User: The target is a DUF6883 domain-containing protein from Thermus.

Target sequence: MALGFSPEAPEALEEALLRHTEEAEEVARRPGFLGQGLVLVLRGPLRGPRREVLLQSVWYLEEEGAAARLVTAYPWRGR

Starting nanobody sequence: EVQLVESGGGLVQAGGSLRLSCVASGITIEFGAKAWYRQPPGNERDWVATIFAKATLYADSVKGRFTVSRDNAKNTLYLQMNSLEPEDTATYYCWDDRHGIWGQGTLVTVSS

Here is the predicted structure of the unmutated complex.
């Protein structure tokens, strides 16, 4: 990836995404598919080995809230 | 070793308050989803509350009475329980989603 992450060390990307979630602001939340669970939209920095970007990430929190999984993420360019 | 240890349970009268703690070791409480569950005597384990990033979520039965929070400096997850009812009597467990581990549990008994 252009941010400097290695496909041979995927743990670095996972840790960067986790740190992103702790620094990010919640910009939206809405009910999940068929009213199940919660979709949470976060926006904040993702720091790679070479550079950082402003990232918007979308997370699904399963019904009962016990697990979170990444749905999608992309660089945020404003607006 | 990776561990979650709950404390703060005890006997309390209905209407009272109690704060549970879950101290993590071998992992950081900061990352991933963390949750509280409870198991009433003779029943299945029920979800109570979750914290993920800065978001908190609650079961309908505890909304407005319970608050989940964390202190990253102390590597500790909290559950503040107010306006306790006899139906809140249970063993309370913390859960770490990232590592798939439970704590040992702390018993809360609410008397009328």
């Amino acid at each position: 990836m252009a941010l400097g992450f290695s496909p041979e060390a995927p743990e670095a990307l996972e840790e960067a995404l986790l740190r992103h979630t702790e620094e990010a602001e919640e910009v939206a939340r809405r009910p999940g598919f068929l009213g199940q669970g919660l979709v949470l939209v976060l926006r904040g920095p993702l720091r790679g080995p070479r550079r950082e970007v402003l990232l918007q990430s979308v997370w699904y929190l399963e019904e009962e809230g016990a697990a979170a999984r990444l749905v999608t993420a992309y660089p945020w360019r404003g607006r | 070793e990776v561990q979650l240890v709950e404390s703060g349970g005890g006997l309390v009268q209905a209407g009272g308050s109690l704060r549970l703690s879950c101290v993590a070791s071998g992992i950081t409480i900061e990352f991933g989803a963390k949750a509280w569950y409870r198991q009433p005597p003779g029943n299945e384990r029920d979800w109570v509350a979750t914290i993920f990033a800065k978001a908190t979520l609650y079961a309908d039965s505890v909304k407005g009475r319970f608050t989940v929070s964390r202190d990253n400096a102390k590597n500790t997850l909290y559950l503040q329980m107010n306006s306790l009812e006899p139906e809140d009597t249970a063993t309370y467990y913390c859960w770490d989603d990232r590592h798939g581990i439970w704590g040992q549990g702390t018993l809360v008994t609410v008397s009328s």

All structures and binding effects here are computed predictions, not laboratory measurements.

What does Lys54Leu/Arg98Met do to the nanobody?

Expert: Computed binding goes down sharply. In the parent, Lys54 in CDR2 forms a salt bridge with target Glu25, and Arg98 in CDR3 rests against target Leu18. Both changes remove a positive charge near an acidic surface, which may matter, but the design has no reliable pose to confirm it.

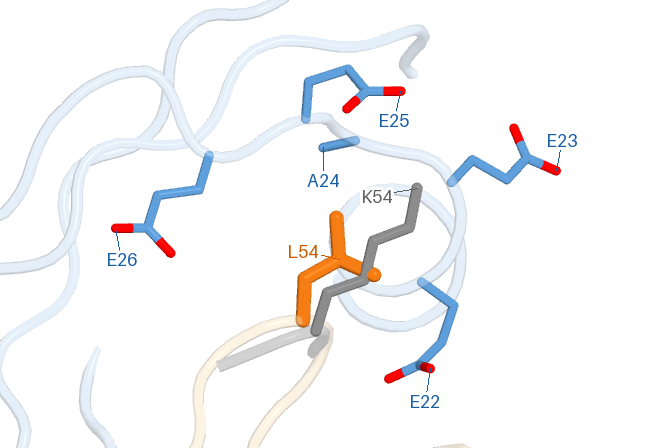
Lys54Leu overlaid on the parent's pose near target Glu25, with the old side chain gray, the new one orange and target residues blue. Each close-up shows one of several predicted models, with close polar atoms joined by dashes; some don't hold up in repeat predictions, and the text doesn't count them.

User: What about Ala55Glu/Asp97Met?

Expert: This design is expected to be a much weaker binder. The parent's Ala55 touches target Leu40, while its Asp97 lies against target Ala66 and Ala67 and hydrogen-bonds to the Ala68 backbone. The new contacts are uncertain, though placing a charge against leucine could be costly.

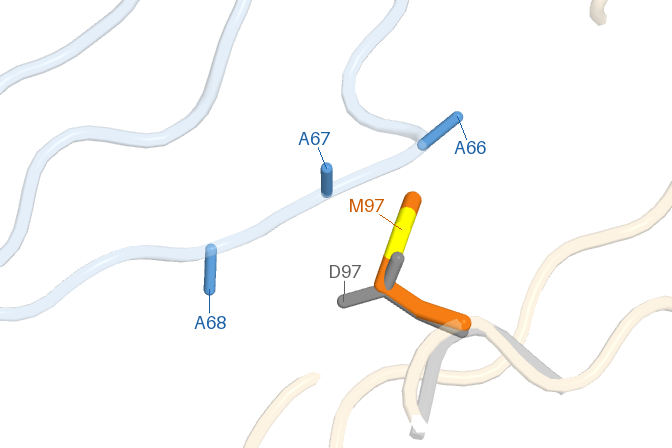
Asp97Met overlaid on the parent's pose, beside target Ala66, Ala67 and Ala68.

User: And Glu30Asp/Phe31Glu, in CDR1?

Expert: The pair is predicted to be very damaging. Both parent residues touch target Glu22, and Phe31 also covers target Leu18 and Arg19. No dependable complex emerges; plausibly, glutamate covers the leucine poorly and repels Glu22.

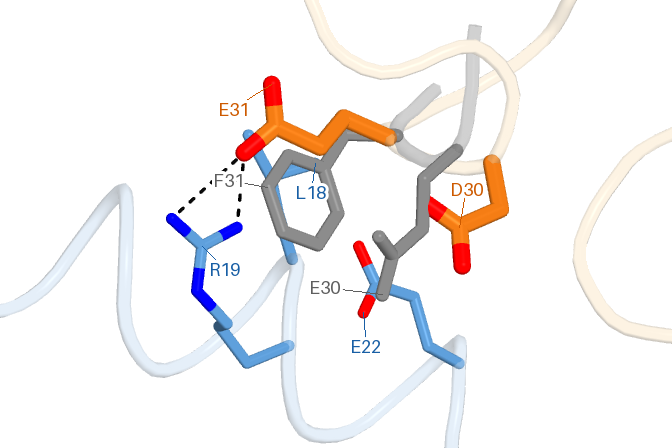
Glu30Asp/Phe31Glu with target Leu18, Arg19 and Glu22.

User: How does Thr50Trp/Ala53Asn fare?

Expert: It is predicted to bind far worse. In the parent's CDR2, Thr50 hydrogen-bonds to the backbone of target Gly65, and Ala53 touches target Thr21. Both replacements are larger, so crowding is possible, but the design cannot be placed with confidence.

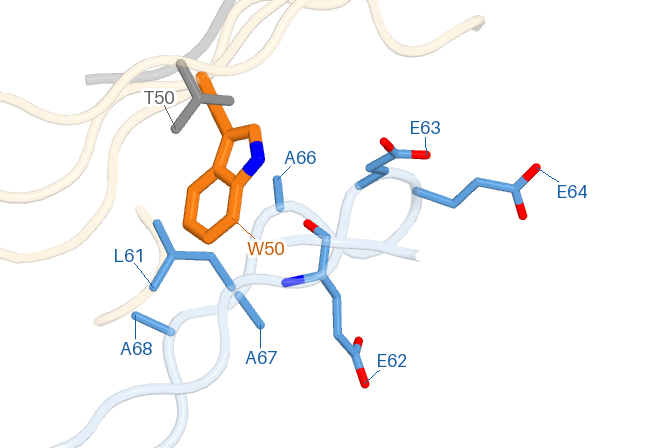
Thr50Trp beside target residues including Leu61, Glu63 and Ala66.

User: What happens with Phe31Tyr/Thr50Ile?

Expert: The changes are predicted to be tolerated, with no clear gain, so the parent stays. Tyr31 still covers target Leu18 and Arg19. Ile50, lacking a hydroxyl, trades the bond to target Gly65 for packing against Glu63 and Ala66. Elsewhere, binder Tyr37 gains a hydrogen bond to the target backbone while Lys54 loses its salt bridge, so the effects may cancel.

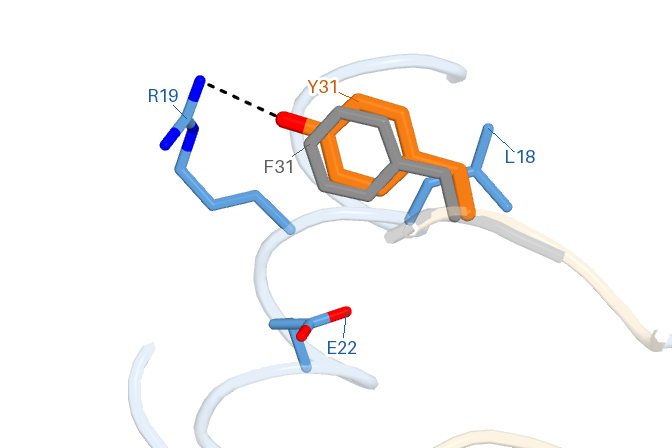
Phe31Tyr with target Leu18, Arg19 and Glu22.

User: And Phe31Leu/Ala53Ser?

Expert: Computed binding goes up, and this design becomes the parent. Leu31 keeps contact with target Leu18 and Arg19 while leaving Glu22. Ser53 still touches target Thr21 and adds a hydrogen bond to its backbone, as a small hydroxyl-bearing residue can. Binder Glu30 gains a salt bridge with target Arg19, while Lys54 swaps its bridge for a bond to the target's Glu22 backbone. Neither change can be credited alone.

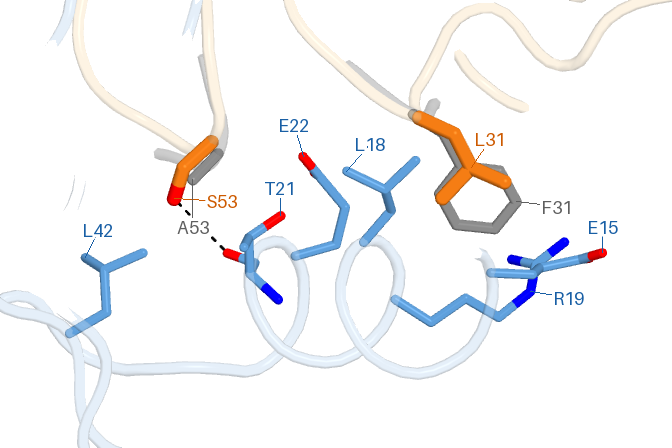
Phe31Leu/Ala53Ser with target Leu18, Arg19, Thr21 and Glu22.

User: What does Ser53Tyr/Asp97Leu do?

Expert: The design is expected to be a weaker binder. Tyr53 reaches target Glu26, Leu40 and Leu42, bonding to the backbone at Ala24 and Glu26 instead of Thr21. Leu97 stays against target Ala67 but loses the hydrogen bond to Ala68, and binder Lys54 loses its bond to target Glu22. The added contacts apparently do not repay these losses.

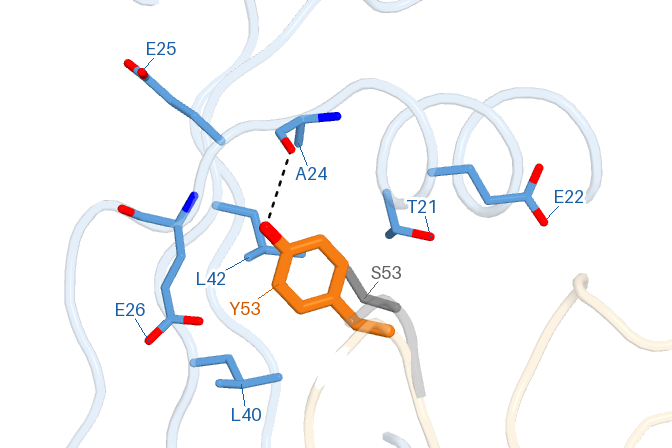
Ser53Tyr among target Thr21, Ala24, Glu26, Leu40 and Leu42.

User: How about Leu31Arg/Ser53Ala?

Expert: Computed binding is about unchanged, and the parent stays. Arg31 keeps leucine's contacts and forms salt bridges with target Glu15 and Glu22, but sits near the positive Arg19. Ala53 gives up the bond to target Thr21. Binder Arg98 gains a salt bridge while Glu30 and Arg70 lose theirs, suggesting an even trade.

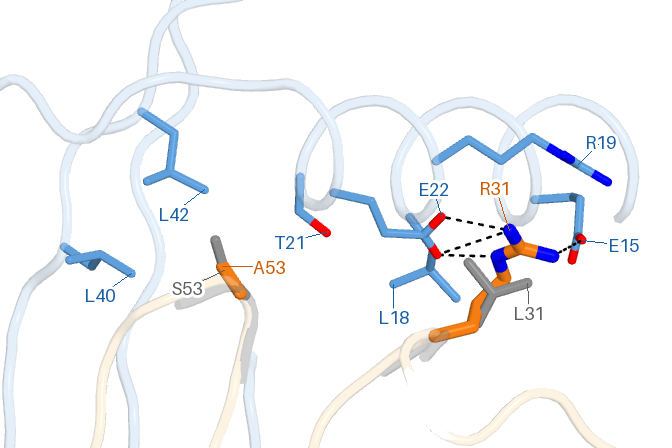
Leu31Arg/Ser53Ala with target Glu15, Arg19, Thr21 and Glu22.

User: And Glu30Asn/Asp97Trp?

Expert: This pair is predicted to be tolerated, though it is not carried forward. Neutral Asn30 loses the salt bridge to target Arg19 but also removes a like charge beside Glu22. Trp97 exchanges the bond to target Ala68 for added contact with Ala66. Each position seems to gain something and lose something.

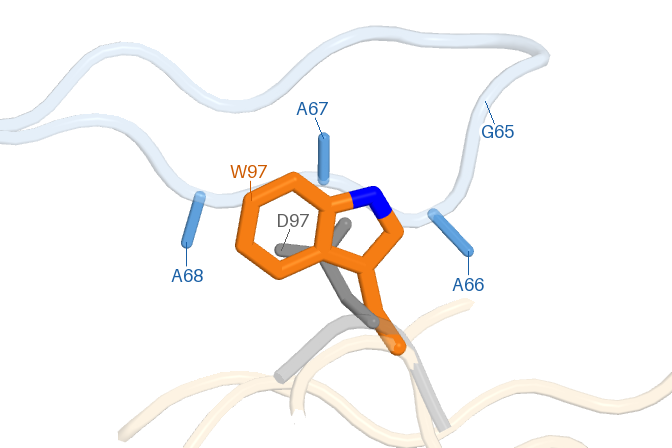
Asp97Trp beside target Gly65 through Ala68.

User: What if Asp97Trp comes as Leu31Phe/Asp97Trp?

Expert: Computed binding falls steeply. The parent's Leu31 meets target Leu18 and Arg19, and its Asp97 bonds to target Ala68, but there is no trustworthy new pose to compare. Each replacement has appeared in a design that docks, so the combination or its context may be at fault.

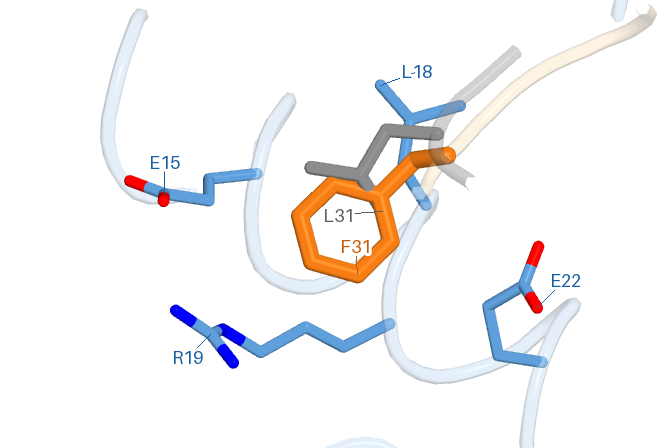
Leu31Phe with target Glu15, Leu18, Arg19 and Glu22.

User: What about Leu31Tyr/Phe52Asn?

Expert: A much weaker binder is expected. The parent's Phe52 sits on a largely hydrophobic patch of target Thr21, Trp59, Leu61 and Ala68, which small, polar asparagine probably cannot cover. The new pose is unresolved, and replacing Leu31 may contribute too.

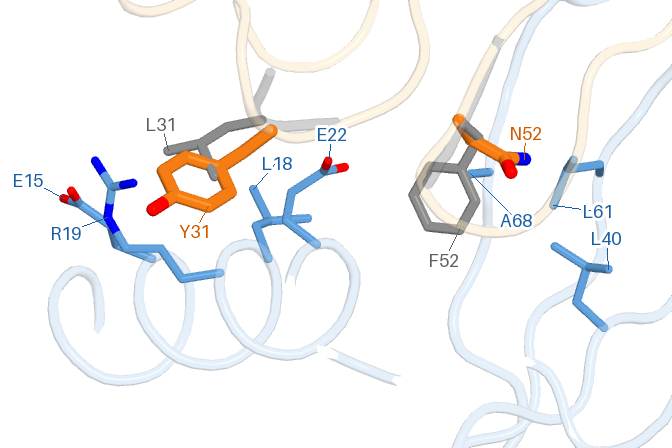
Leu31Tyr/Phe52Asn overlaid on the parent's pose, with target Leu18, Arg19, Leu61 and Ala68.

User: And Leu31Asp/Lys54Arg?

Expert: These changes are predicted to be severely damaging. The parent's Lys54 bonds to the target backbone at Glu22 and Ala24, and its Leu31 covers target Leu18. No convincing pose remains. As with glutamate earlier, an acid at 31 may be unwelcome near target Glu15 and Glu22, although neither acid appears as a lone change.

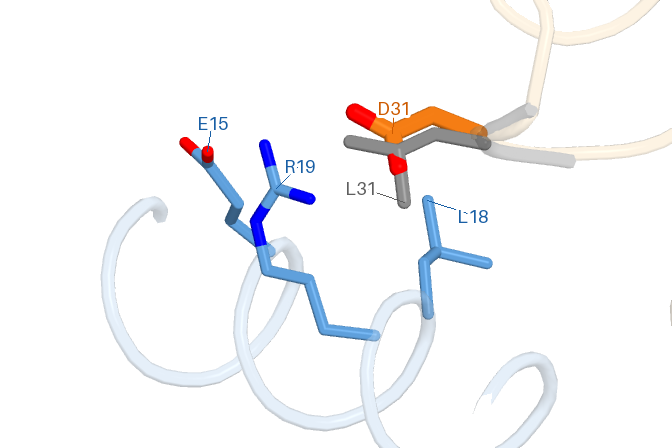
Leu31Asp overlaid on the parent's pose near target Glu15, Leu18 and Arg19.

User: How does Ile29Leu/Asp97Glu fare?

Expert: It is predicted to bind better and becomes the parent. Binder position 29 has no persistent target contact before or after. Glu97 keeps aspartate's charge, its contact with target Ala67 and its bond to the Ala68 backbone. The gains lie elsewhere: binder Arg98 forms a salt bridge with target Glu15, and Leu57 touches target Gly37. The changes may work indirectly, by adjusting the loops.

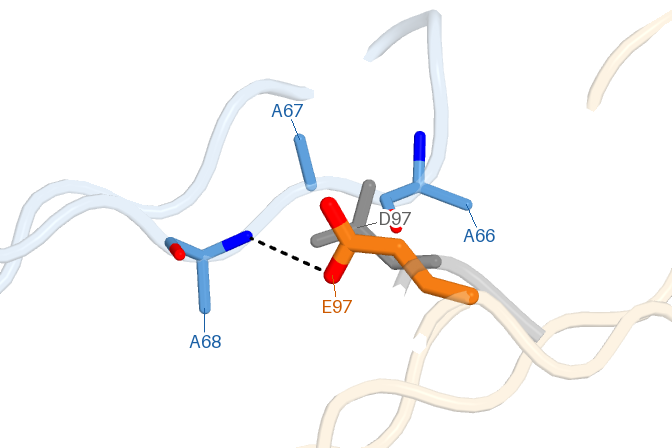
Asp97Glu beside target Ala66, Ala67 and Ala68.

User: What does Glu30Leu/Phe52Trp do?

Expert: Computed binding goes down. Trp52 keeps phenylalanine's contacts and extends to target Leu40 and Leu42. However, Leu30 loses the salt bridge with target Arg19 and only grazes Glu22, and binder Glu97 loses its bond to target Ala68. The lost charge pair, the bulkier ring or both could be responsible.

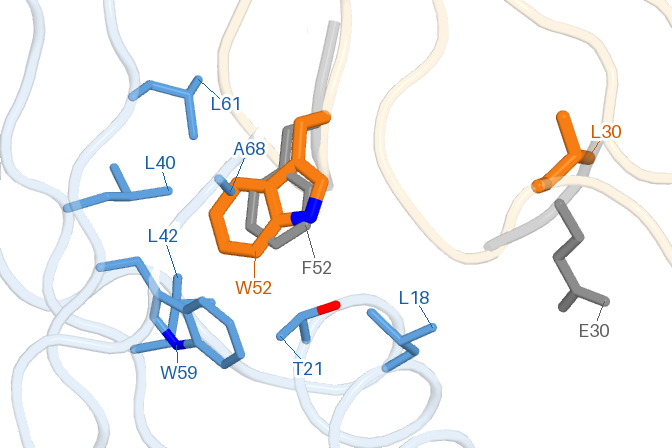
Glu30Leu/Phe52Trp with target Thr21, Leu40, Leu42, Trp59 and Leu61.

User: And Leu31Phe/Gly100Lys?

Expert: This design is predicted to bind worse. Phe31 adds target Glu22 to leucine's contacts, while position 100 in CDR3 has no lasting target contact as either residue. Binder Glu97 loses its bond to target Ala68, but the contacts offer no clear explanation.

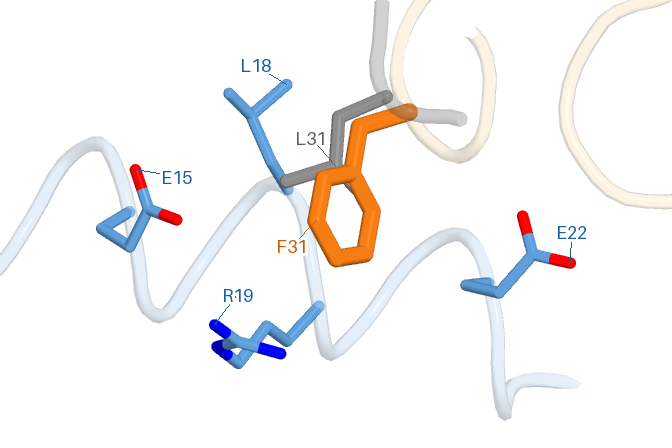
Leu31Phe beside target Glu15, Leu18, Arg19 and Glu22.

User: What about Leu31Tyr/Ser53Ala?

Expert: Computed binding drops a long way. Tyr31 adds contact with target Glu22 and a hydrogen bond to Arg19, yet Ala53 and neighbouring Lys54 lose their bonds to the target backbone at Thr21 and Glu22. Those bonds also vanish in the tolerated Leu31Arg/Ser53Ala design, so perhaps tyrosine compensates less well than arginine.

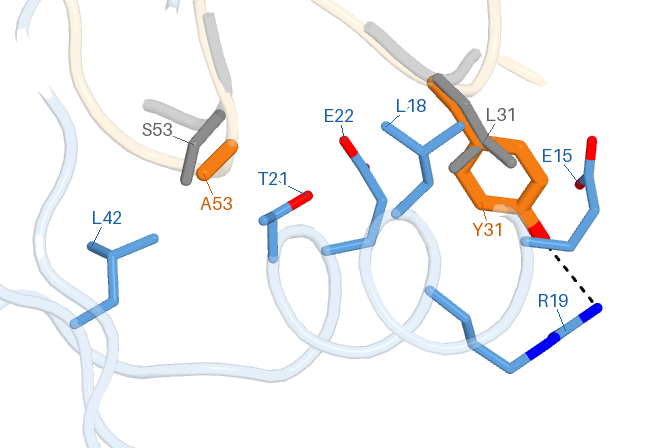
Leu31Tyr/Ser53Ala with target Leu18, Arg19, Thr21 and Glu22.

User: And Trp95Ile/Glu97Arg, in CDR3?

Expert: The pair is predicted to be highly damaging. In the parent, Trp95 brushes target Gly65 and Ala66, and Glu97 holds target Ala67 and Ala68. The nanobody now docks differently: Ile95 grazes target Glu22, and Arg97 forms a salt bridge with that glutamate, close to the target's like-charged Arg19. Losing the ring or reversing the charge may unsettle the original arrangement.

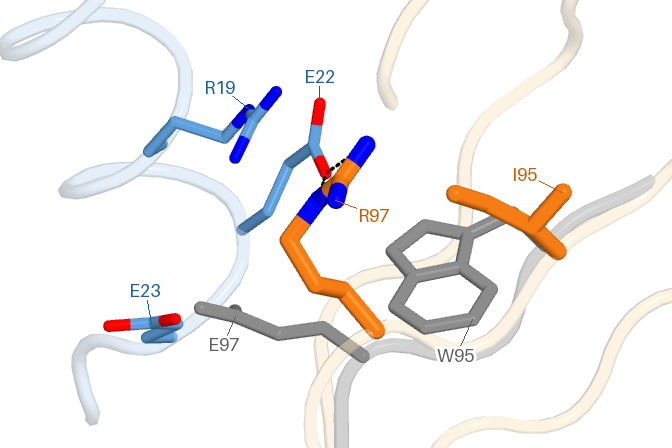
Trp95Ile/Glu97Arg with the parent overlaid on the new pose, near target Arg19, Glu22 and Glu23.

User: How about Leu57Lys/Gly100Lys?

Expert: This design is expected to be a stronger binder and becomes the parent. Lys57 in CDR2 keeps leucine's contacts with target Leu38 and Leu61, leaves Gly37, and adds hydrogen bonds to the Glu62 and Glu63 backbone. Its hydrocarbon stem and charged tip seem to suit a hydrophobic patch beside an acidic loop. Binder Thr50 also bonds to target Gly65. Lys100 makes no stable contact, though its charge could contribute.

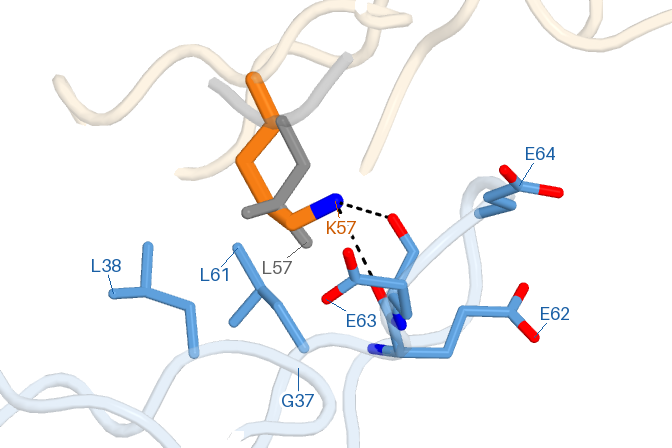
Leu57Lys with target Leu38, Leu61, Glu62 and Glu63.

User: What does Leu31Arg/Arg98Gly do?

Expert: The design is predicted to bind far worse. Gly98 has no side chain to replace arginine's salt bridge with target Glu15 or its contact with Leu18. Arg31 pairs with Glu15 instead, but unlike leucine it puts a positive charge near target Arg19, which loses its bridge to binder Glu30. Arg31 is tolerated in an earlier design, so losing Arg98 is a likely, though unproven, cause.

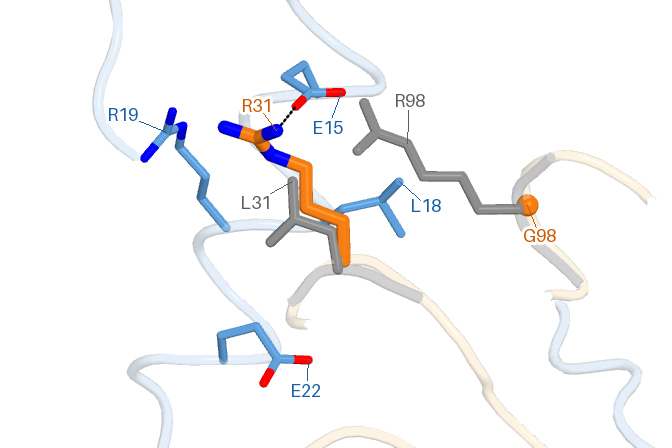
Leu31Arg/Arg98Gly with target Glu15, Leu18, Arg19 and Glu22.

User: Which design is best overall, and what does this target want?

Expert: The best carries Ile29Leu/Phe31Leu/Ala53Ser/Leu57Lys/Asp97Glu/Gly100Lys. It is predicted to bind far better than the start, with a confidently modelled interface.

Final sequence: EVQLVESGGGLVQAGGSLRLSCVASGITLELGAKAWYRQPPGNERDWVATIFSKATKYADSVKGRFTVSRDNAKNTLYLQMNSLEPEDTATYYCWDERHKIWGQGTLVTVSS

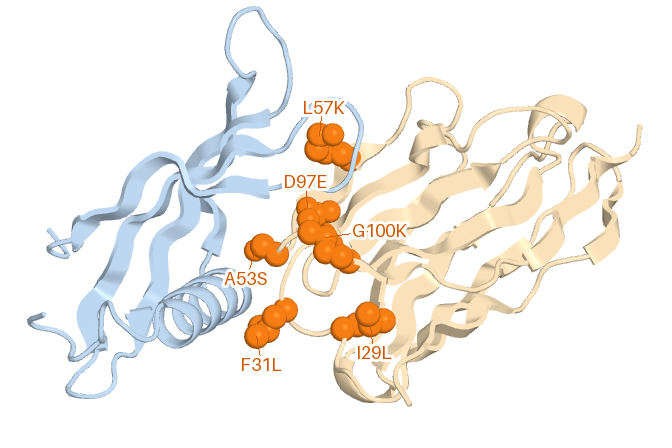
The final complex, with the target pale blue, the binder pale orange and side chains that differ from the start as orange spheres.

Along the target's helix, the predictions favor leucine at binder position 31 against target Leu18, surrounded by matched charges: binder Glu30, Arg70 and Arg98 pair with target Arg19, Glu22 and Glu15, respectively.

In CDR2, they favor Phe52 on the patch around target Trp59 and Leu61, a small Ala55 against target Leu40, and residues that hydrogen-bond to the target backbone: compact Thr50 and Ser53, and long Lys54 and Lys57. In CDR3, they favor Glu97 beside target Ala66 and Ala67.

They disfavor designs with an acid at 31 or 55, a small polar residue at 52, arginine at 97 or no arginine at 98. Larger aromatic residues often add contacts without improving computed binding. Because every change comes paired with another, these preferences for single positions remain inferences.